Recognition of a NAC domain-containing protein by a small binder

The target is a NAC domain-containing protein from the beech family, Fagaceae, and the binder is a 73-residue miniprotein. The structures are computed rather than measured, as is every judgment of whether an edit helps binding, harms it or leaves it alone.

Target sequence: MALLNNMKDSSSSSNPDPDFLPIGYRFSPSPAQFVKLFLCNWILCRQLPLNHIKYIKYLFQLDADQVPKGQSKYICEDEAFYFTEINPNEMLSIRTTKNGYWETNGEEEEVIHGNNIVGFKTIWNFFWGRAPNGEISHWRIEEYRLHPSVIPADELSNSMMEKTGRCVACKIKNIEKEEEAYRFSMMETQTESDEMLDSSESDYDENIGGN

Starting binder: GVTEEEKKRRYRMIEVQQPLGFEFDESIDPADMPLFTPEQIDELEEKLKEMKESGNADPEIIAILEALLEVAR

Backbone model:
């Protein structure tokens, strides 16, 4: 259990954790803030002002329920923020854990700040069991990696390029409430459509006036 | 404090937190927002001092913390 605490030096001498902010604040960085303000500075080994983003070396080896969450009054109890490292053997679209797996469809969303791409976002879904027979859970990880162009040219090297691919920032969250709200919205839309289609259902097309 | 002047100070506090990745709960009236405690101010001052003295901190973050400290005092 002797992993080096590469971020601990800056936080162990003083801990002005934003946990001292007044009630009413929630830590909810935008994708651009998460990448530029936090991930980039962590990769460059610069001091960070907060302790709300924790470190787990291989986050994707954990079942979703094993990941600690709600570790601050400023973070929702079903959310957490982590820096982590991607195991070289985890380059596929599936990352296996003890009782399940994280899976992505492989799509990366560009993270934009101003007119520049500053990073990439990947969504991972947690499934219980083993592929292809897993049961999807409500747990998701938003994984963010830095675009190397954000690193100053005089600090960019082959080792730094490798580091930007290995060292990522993650937000774990539960989407149960968001899905319930979406289902209600779909039910309302479907009910309204059914009422209109019911009077014209025999036509089958959406040529509205036909029925 | 003067009600109008304190109101402006609290809105500035909300504004200076946004660059640091924090959102304010819009359901809470700014007039009911609790202030920083002396202990919170002391810890923020100590952290800012450490970051400045290290020579290894992002100037943008330092500027954000300085703005926050100004409003918190």

The site on the target comprises a loop from Pro18 to Gly24, a short strand from Tyr25 to Phe27, a helix bearing Gln33, Leu37, Phe38 and Asn41, and a loop around Pro49. The binder pairs its own strand with the target's, and its helices and loops cover the surface alongside. Every edit refers to the binder and is made on the current lead, initially the starting design.

The first round tests E50D in the second helix, where the glutamate only grazes target Ser13 and Gln47. Predicted affinity is essentially unchanged, and the edit is dropped. Aspartate keeps the charge and still brushes Gln47, so there seems little to gain or lose.

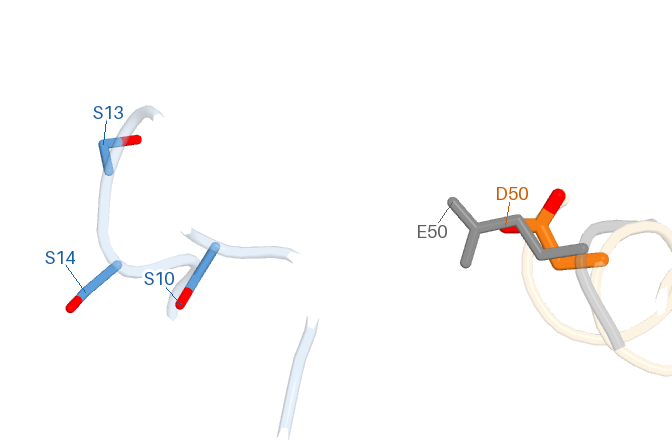
E50D near target Ser10, Ser13 and Ser14, with the old side chain gray, the new one orange and target residues blue. These views use one predicted model apiece and draw its polar contacts as dashes; only those that persist from model to model count as bonds in the text.

Q17M replaces a first-helix glutamine that rests against target Leu21 and Tyr25. The modelled interaction gets stronger, and this design becomes the current lead. Methionine touches the same residues, and binder Gln40 gains a hydrogen bond to the backbone of target Asp19. A flexible nonpolar chain probably suits these aliphatic and aromatic neighbors better than an amide, which is costly to strip of water.

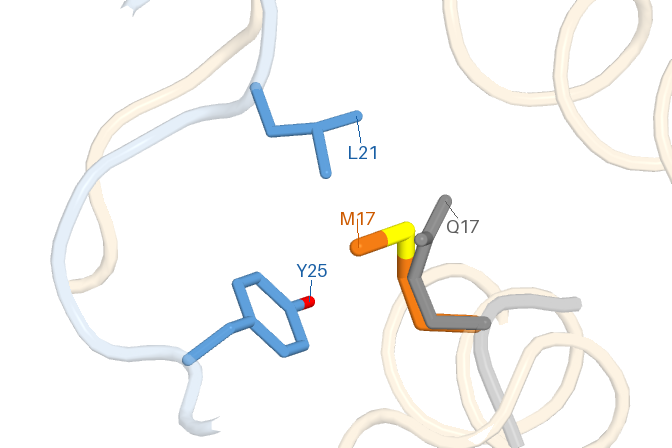
Q17M with target Leu21 and Tyr25.

L44Y enlarges a second-helix leucine lying against target Phe20. The variant ranks about level with the current lead and is not kept. Tyrosine reaches target Leu21 as well, but binder Met51 loses contact with target Pro49, and the changes may offset each other.

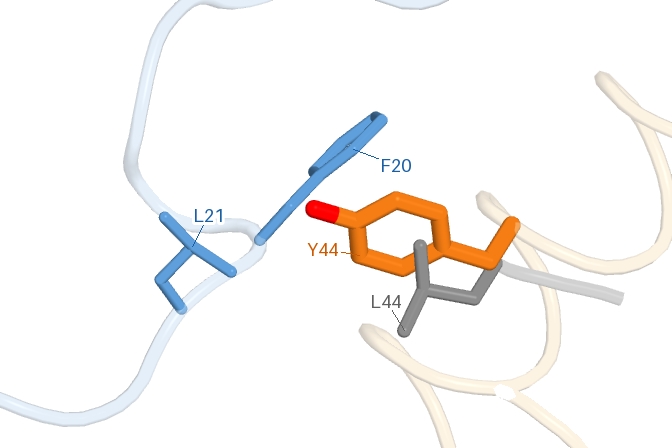
L44Y with target Phe20 and Leu21.

F22G/P34K alters the strand and a loop. Binder Phe22 nestles among target Leu21, Tyr25, Arg26, Phe27, Leu50, His52 and Tyr74, while Pro34 meets target Ile23. Predicted affinity decreases sharply, and both edits are discarded. Lys34 still contacts Ile23, but Gly22 only skims Tyr25 and Arg26. Removing the ring, and making the strand more flexible, is the likelier cause, although neither edit is tested alone.

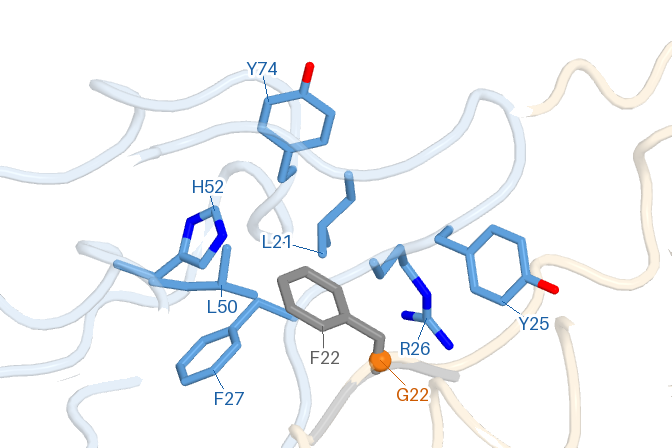
F22G with target Leu21, Tyr25, Arg26, Phe27, Leu50, His52 and Tyr74.

L44V shortens the leucine that contacts target Phe20. The calculation shows no real preference, so leucine stays. Valine hardly reaches the ring. With both a larger and a smaller residue tolerated, this contact appears to contribute little.

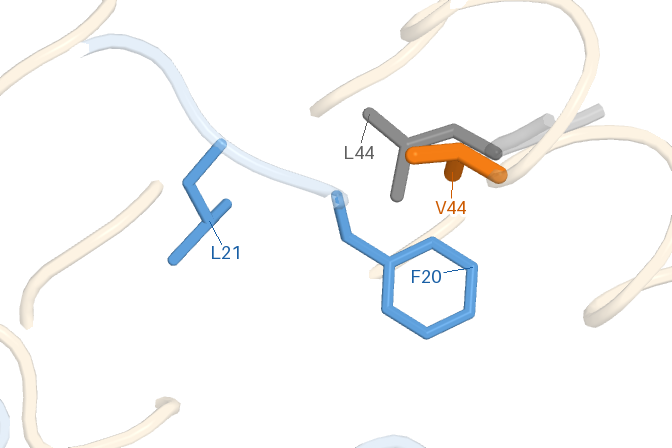
L44V with target Phe20 and Leu21.

L20Q changes a first-helix leucine in loose contact with target Phe27, Leu37, Phe38, Pro49 and Leu50. The edit is predicted to weaken binding and is set aside. Glutamine sits just as loosely, now also near target Gln33, and binder Phe22 loses contact with target Tyr74. An amide is probably poorly compensated in such hydrophobic surroundings, even without tight packing.

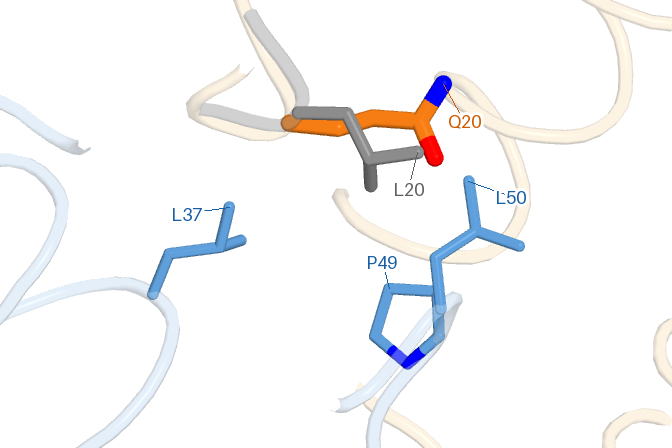
L20Q with target Leu37, Pro49 and Leu50.

F36L/I61F exchanges a loop phenylalanine on target Leu21 and Pro22, and a third-helix isoleucine on target Leu37 and Pro49. The modelled interaction holds about steady, and neither edit is retained. Leu36 keeps only Pro22, whereas Phe61 adds target Phe38 and Leu48. A loss may cancel a gain, or both may be unimportant.

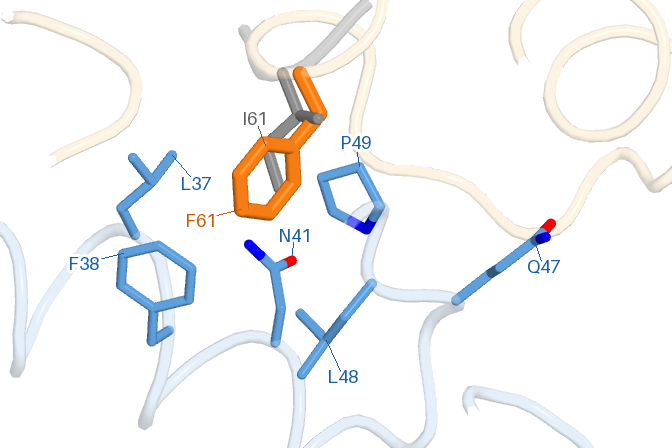
I61F with target Leu37, Phe38, Asn41, Gln47, Leu48 and Pro49.

In G21T/K47N, the glycine just before the binder's strand forms a backbone hydrogen bond with target Ser28. The second-helix lysine bonds to the backbone of target Leu48 and lies against Pro49. The pair is strongly disfavored by the calculation and is dropped. Thr21 keeps the backbone bond and presses against target Phe27, Pro29, Gln33 and Phe38, while Asn47 loses the lysine's bond and most of its packing. Crowding at the first position or lost reach at the second could be responsible.

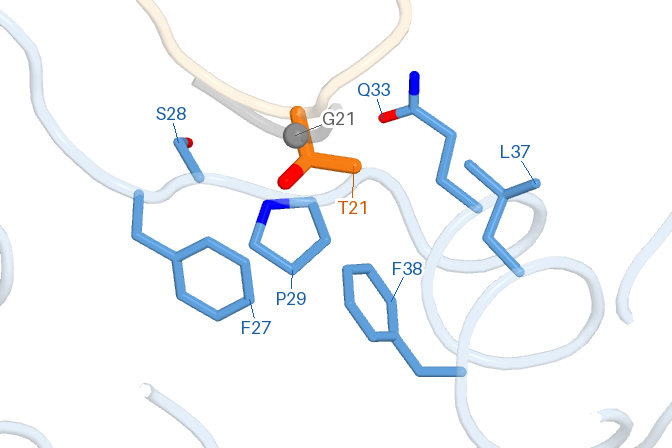
G21T with target Phe27, Ser28, Pro29, Gln33, Leu37 and Phe38.

D58N neutralizes a loop aspartate that touches and hydrogen-bonds to target Asn41. The variant ranks lower, and aspartate remains. Asparagine loses the bond and makes only glancing contact with Asn41 and target Arg46. A carboxylate is probably the better acceptor here, and may also benefit from the arginine's positive charge.

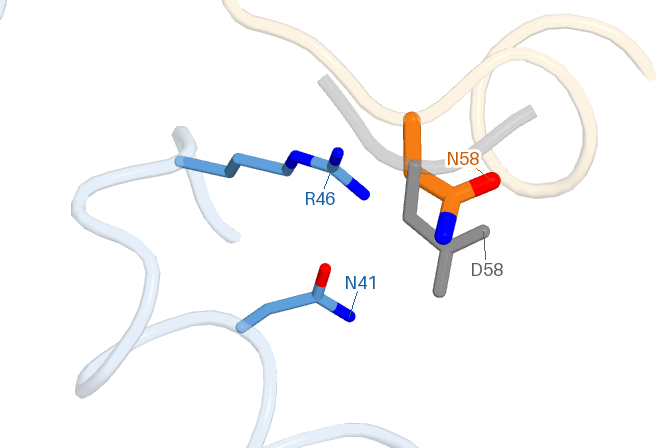
D58N with target Asn41 and Arg46.

D58Y puts an aromatic ring in place of the same partner of target Asn41. Predicted affinity decreases, so the current lead stands. Tyrosine lies against target Asn41, Leu44 and Arg46 without the hydrogen bond, and binder Lys47, Met51 and Leu65 lose contact with target Pro49. Both replacements remove the charge and the bond, suggesting that added surface cannot substitute for them.

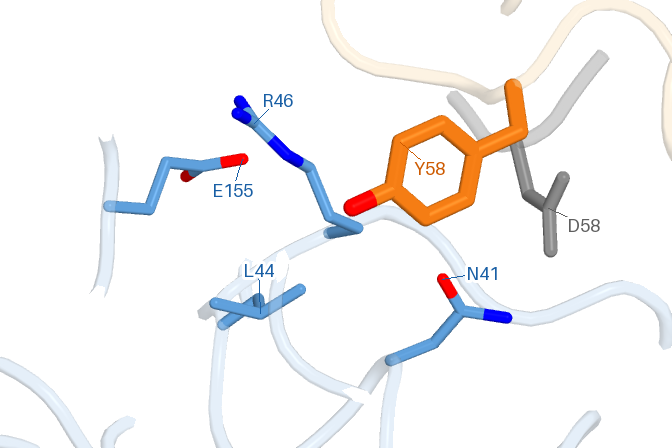
D58Y with target Asn41, Leu44, Arg46 and Glu155.

P19M replaces a first-helix proline that scarcely meets target Gln33 and Leu37. This edit is predicted to strengthen binding, and it joins Q17M in the current lead. Position 19 now makes a backbone hydrogen bond to Gln33. Removing proline frees a backbone NH and may let the helix settle more favorably, so the benefit need not come from the methionine side chain.

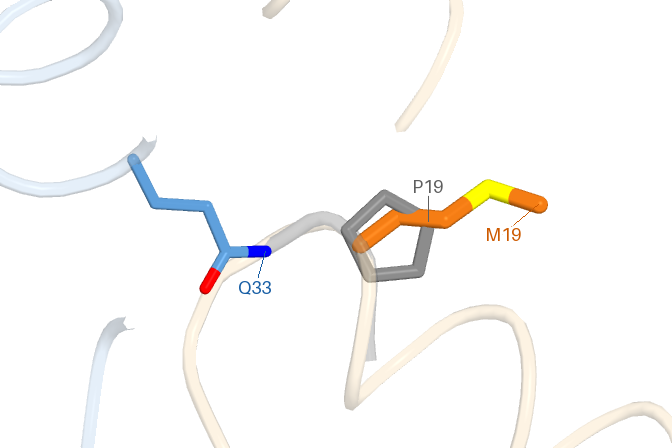
P19M with target Gln33.

F36N makes a polar residue of the loop phenylalanine, which now rests on target Phe20, Leu21 and Pro22. The ranking hardly moves, and the edit is not adopted in this round. Asparagine keeps Pro22 and bonds to the backbone of Phe20, apparently trading hydrophobic contact for a polar interaction of similar worth.

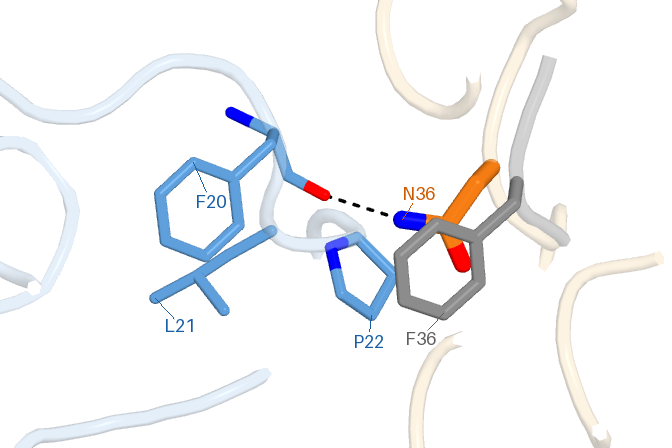
F36N with target Phe20, Leu21 and Pro22.

E43I/I61V changes a second-helix glutamate on target Asp19 and Phe20, together with the isoleucine on target Leu37 and Pro49. Predicted binding is much the same, and the current lead is kept. Ile43 retains only Phe20 and Val61 only Pro49, suggesting that the lost contacts are dispensable in this combination.

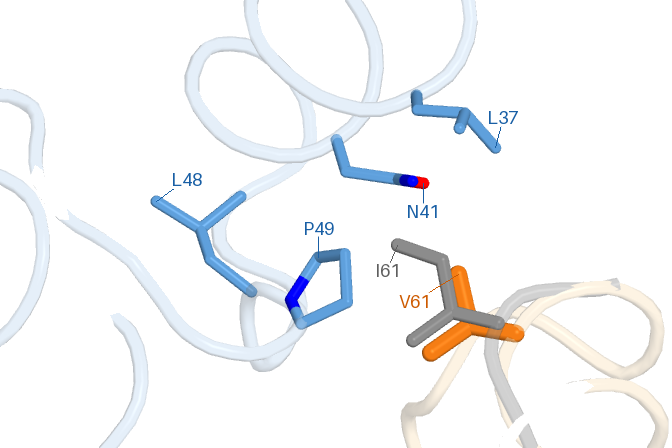
I61V with target Leu37, Asn41, Leu48 and Pro49.

G21I/E23H alters the glycine bonded to target Ser28 and a strand glutamate that pairs with the backbone of target Arg26 and touches Ser28. The modelled interaction gets much weaker, and the pair is discarded. Both backbone bonds survive, and His23 adds a bond to the Ser28 backbone. Ile21 pushes against target Phe27, Pro29, Gln33, Leu37 and Phe38, while binder Met19 loses its bond to Gln33. As with threonine, a branched side chain may crowd a place suited to glycine, though neither replacement is isolated.

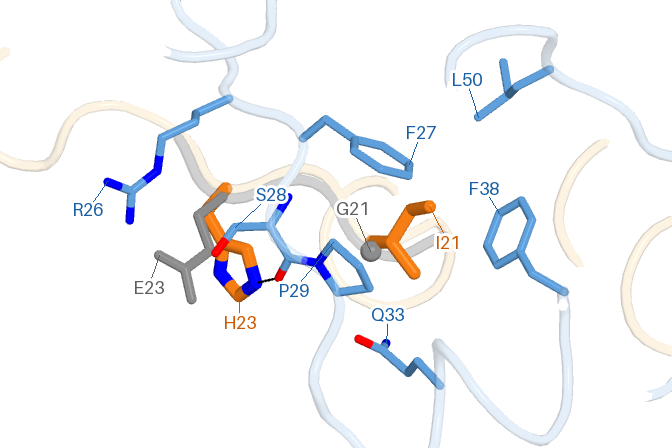
G21I/E23H with target Arg26, Phe27, Ser28, Pro29, Gln33, Phe38 and Leu50.

S54G removes a second-helix hydroxyl that hydrogen-bonds to target Gln47. The calculation treats the two designs about equally, and serine stays. Glycine makes no lasting target contact, so the bond is probably worth little, perhaps because water can replace it.

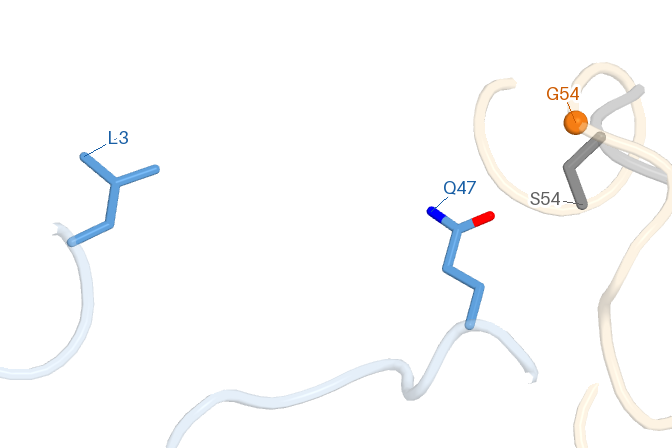
S54G with target Leu3 and Gln47.

F24R/F36N replaces the strand phenylalanine on target Tyr25 and the loop phenylalanine on target Phe20, Leu21 and Pro22. Predicted affinity increases, and both edits enter the current lead. Arg24 still lies against Tyr25, and Asn36 again bonds to the Phe20 backbone and touches Pro22. Binder Met13 and Met17 gain contact with target Pro22, and Ile14 with target Tyr25. Since F36N alone was neutral on the same lead, the gain points to F24R, possibly in cooperation with it. Arginine may form a cation–π interaction with the tyrosine, though the contacts do not establish this.

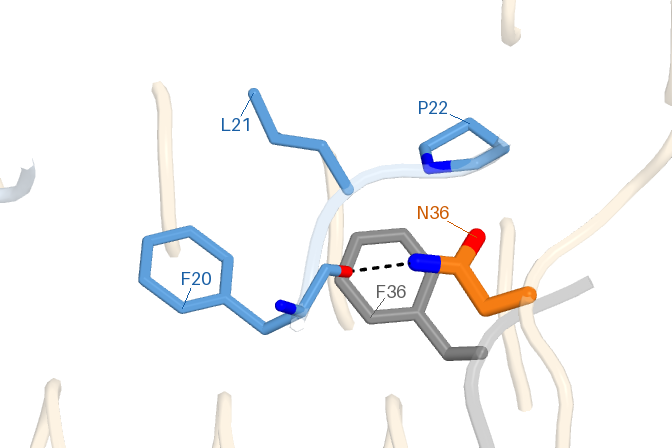
F36N with target Phe20, Leu21 and Pro22.

E23M/L65F changes the glutamate paired with target Arg26 and touching Ser28, and a third-helix leucine on target Phe20 and Pro49. Predicted affinity is preserved, and neither edit is carried forward. Both new residues keep their predecessors' contacts. The strand pairing uses the backbone, which may explain why the charge at position 23 can be spared.

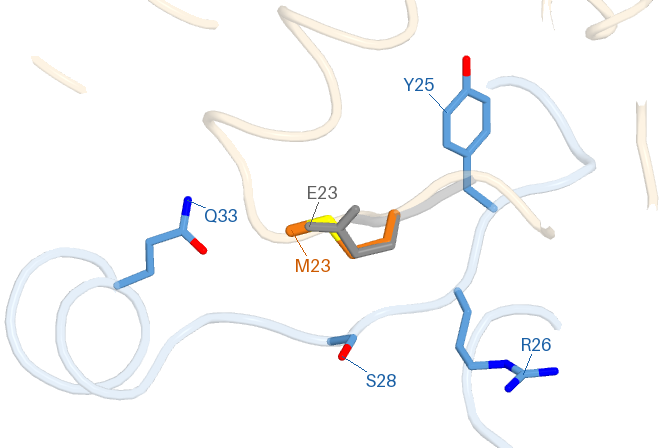
E23M with target Tyr25, Arg26, Ser28 and Gln33.

The best design overall is Q17M/P19M/F24R/F36N. It ranks far higher than the start, and its interface is predicted with confidence, although the bond from position 19 to target Gln33 is not evident in the final model.

Final binder: GVTEEEKKRRYRMIEVMQMLGFERDESIDPADMPLNTPEQIDELEEKLKEMKESGNADPEIIAILEALLEVAR

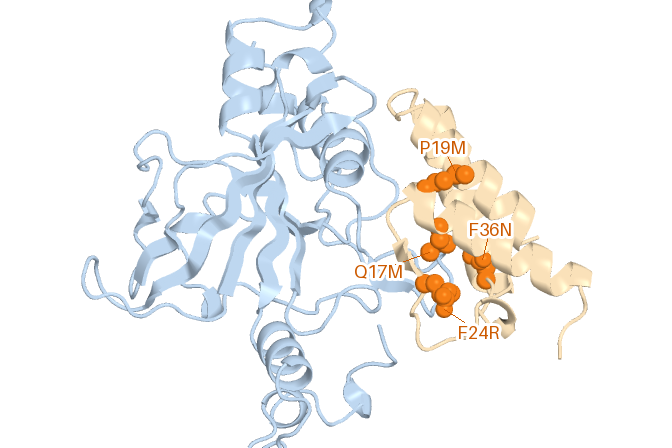
The final complex, with the target pale blue, the binder pale orange and side chains that differ from the start as orange spheres.

For this target, the predictions favor a binder strand held by backbone bonds from positions 21, 23 and 25 to target Ser28, Arg26 and Gly24. Glycine at binder position 21 and phenylalanine at 22 appear worth preserving, though the evidence comes from paired edits. Around this core, the calculations prefer methionine at 17 against target Leu21 and Tyr25, methionine over proline at 19, a nonpolar residue at 20, and aspartate at 58 facing target Asn41. Arginine at 24 is favored in company with asparagine at 36.

Binder positions 44, 50 and 54 tolerate the changes tried, as do 43, 61 and 65 within pairs. The predictions argue against polar groups in the hydrophobic recess at 20 or loss of the carboxylate at 58, and less certainly against branching at 21, removing the ring at 22 or shortening Lys47. Added contact alone is no reliable guide to higher predicted affinity.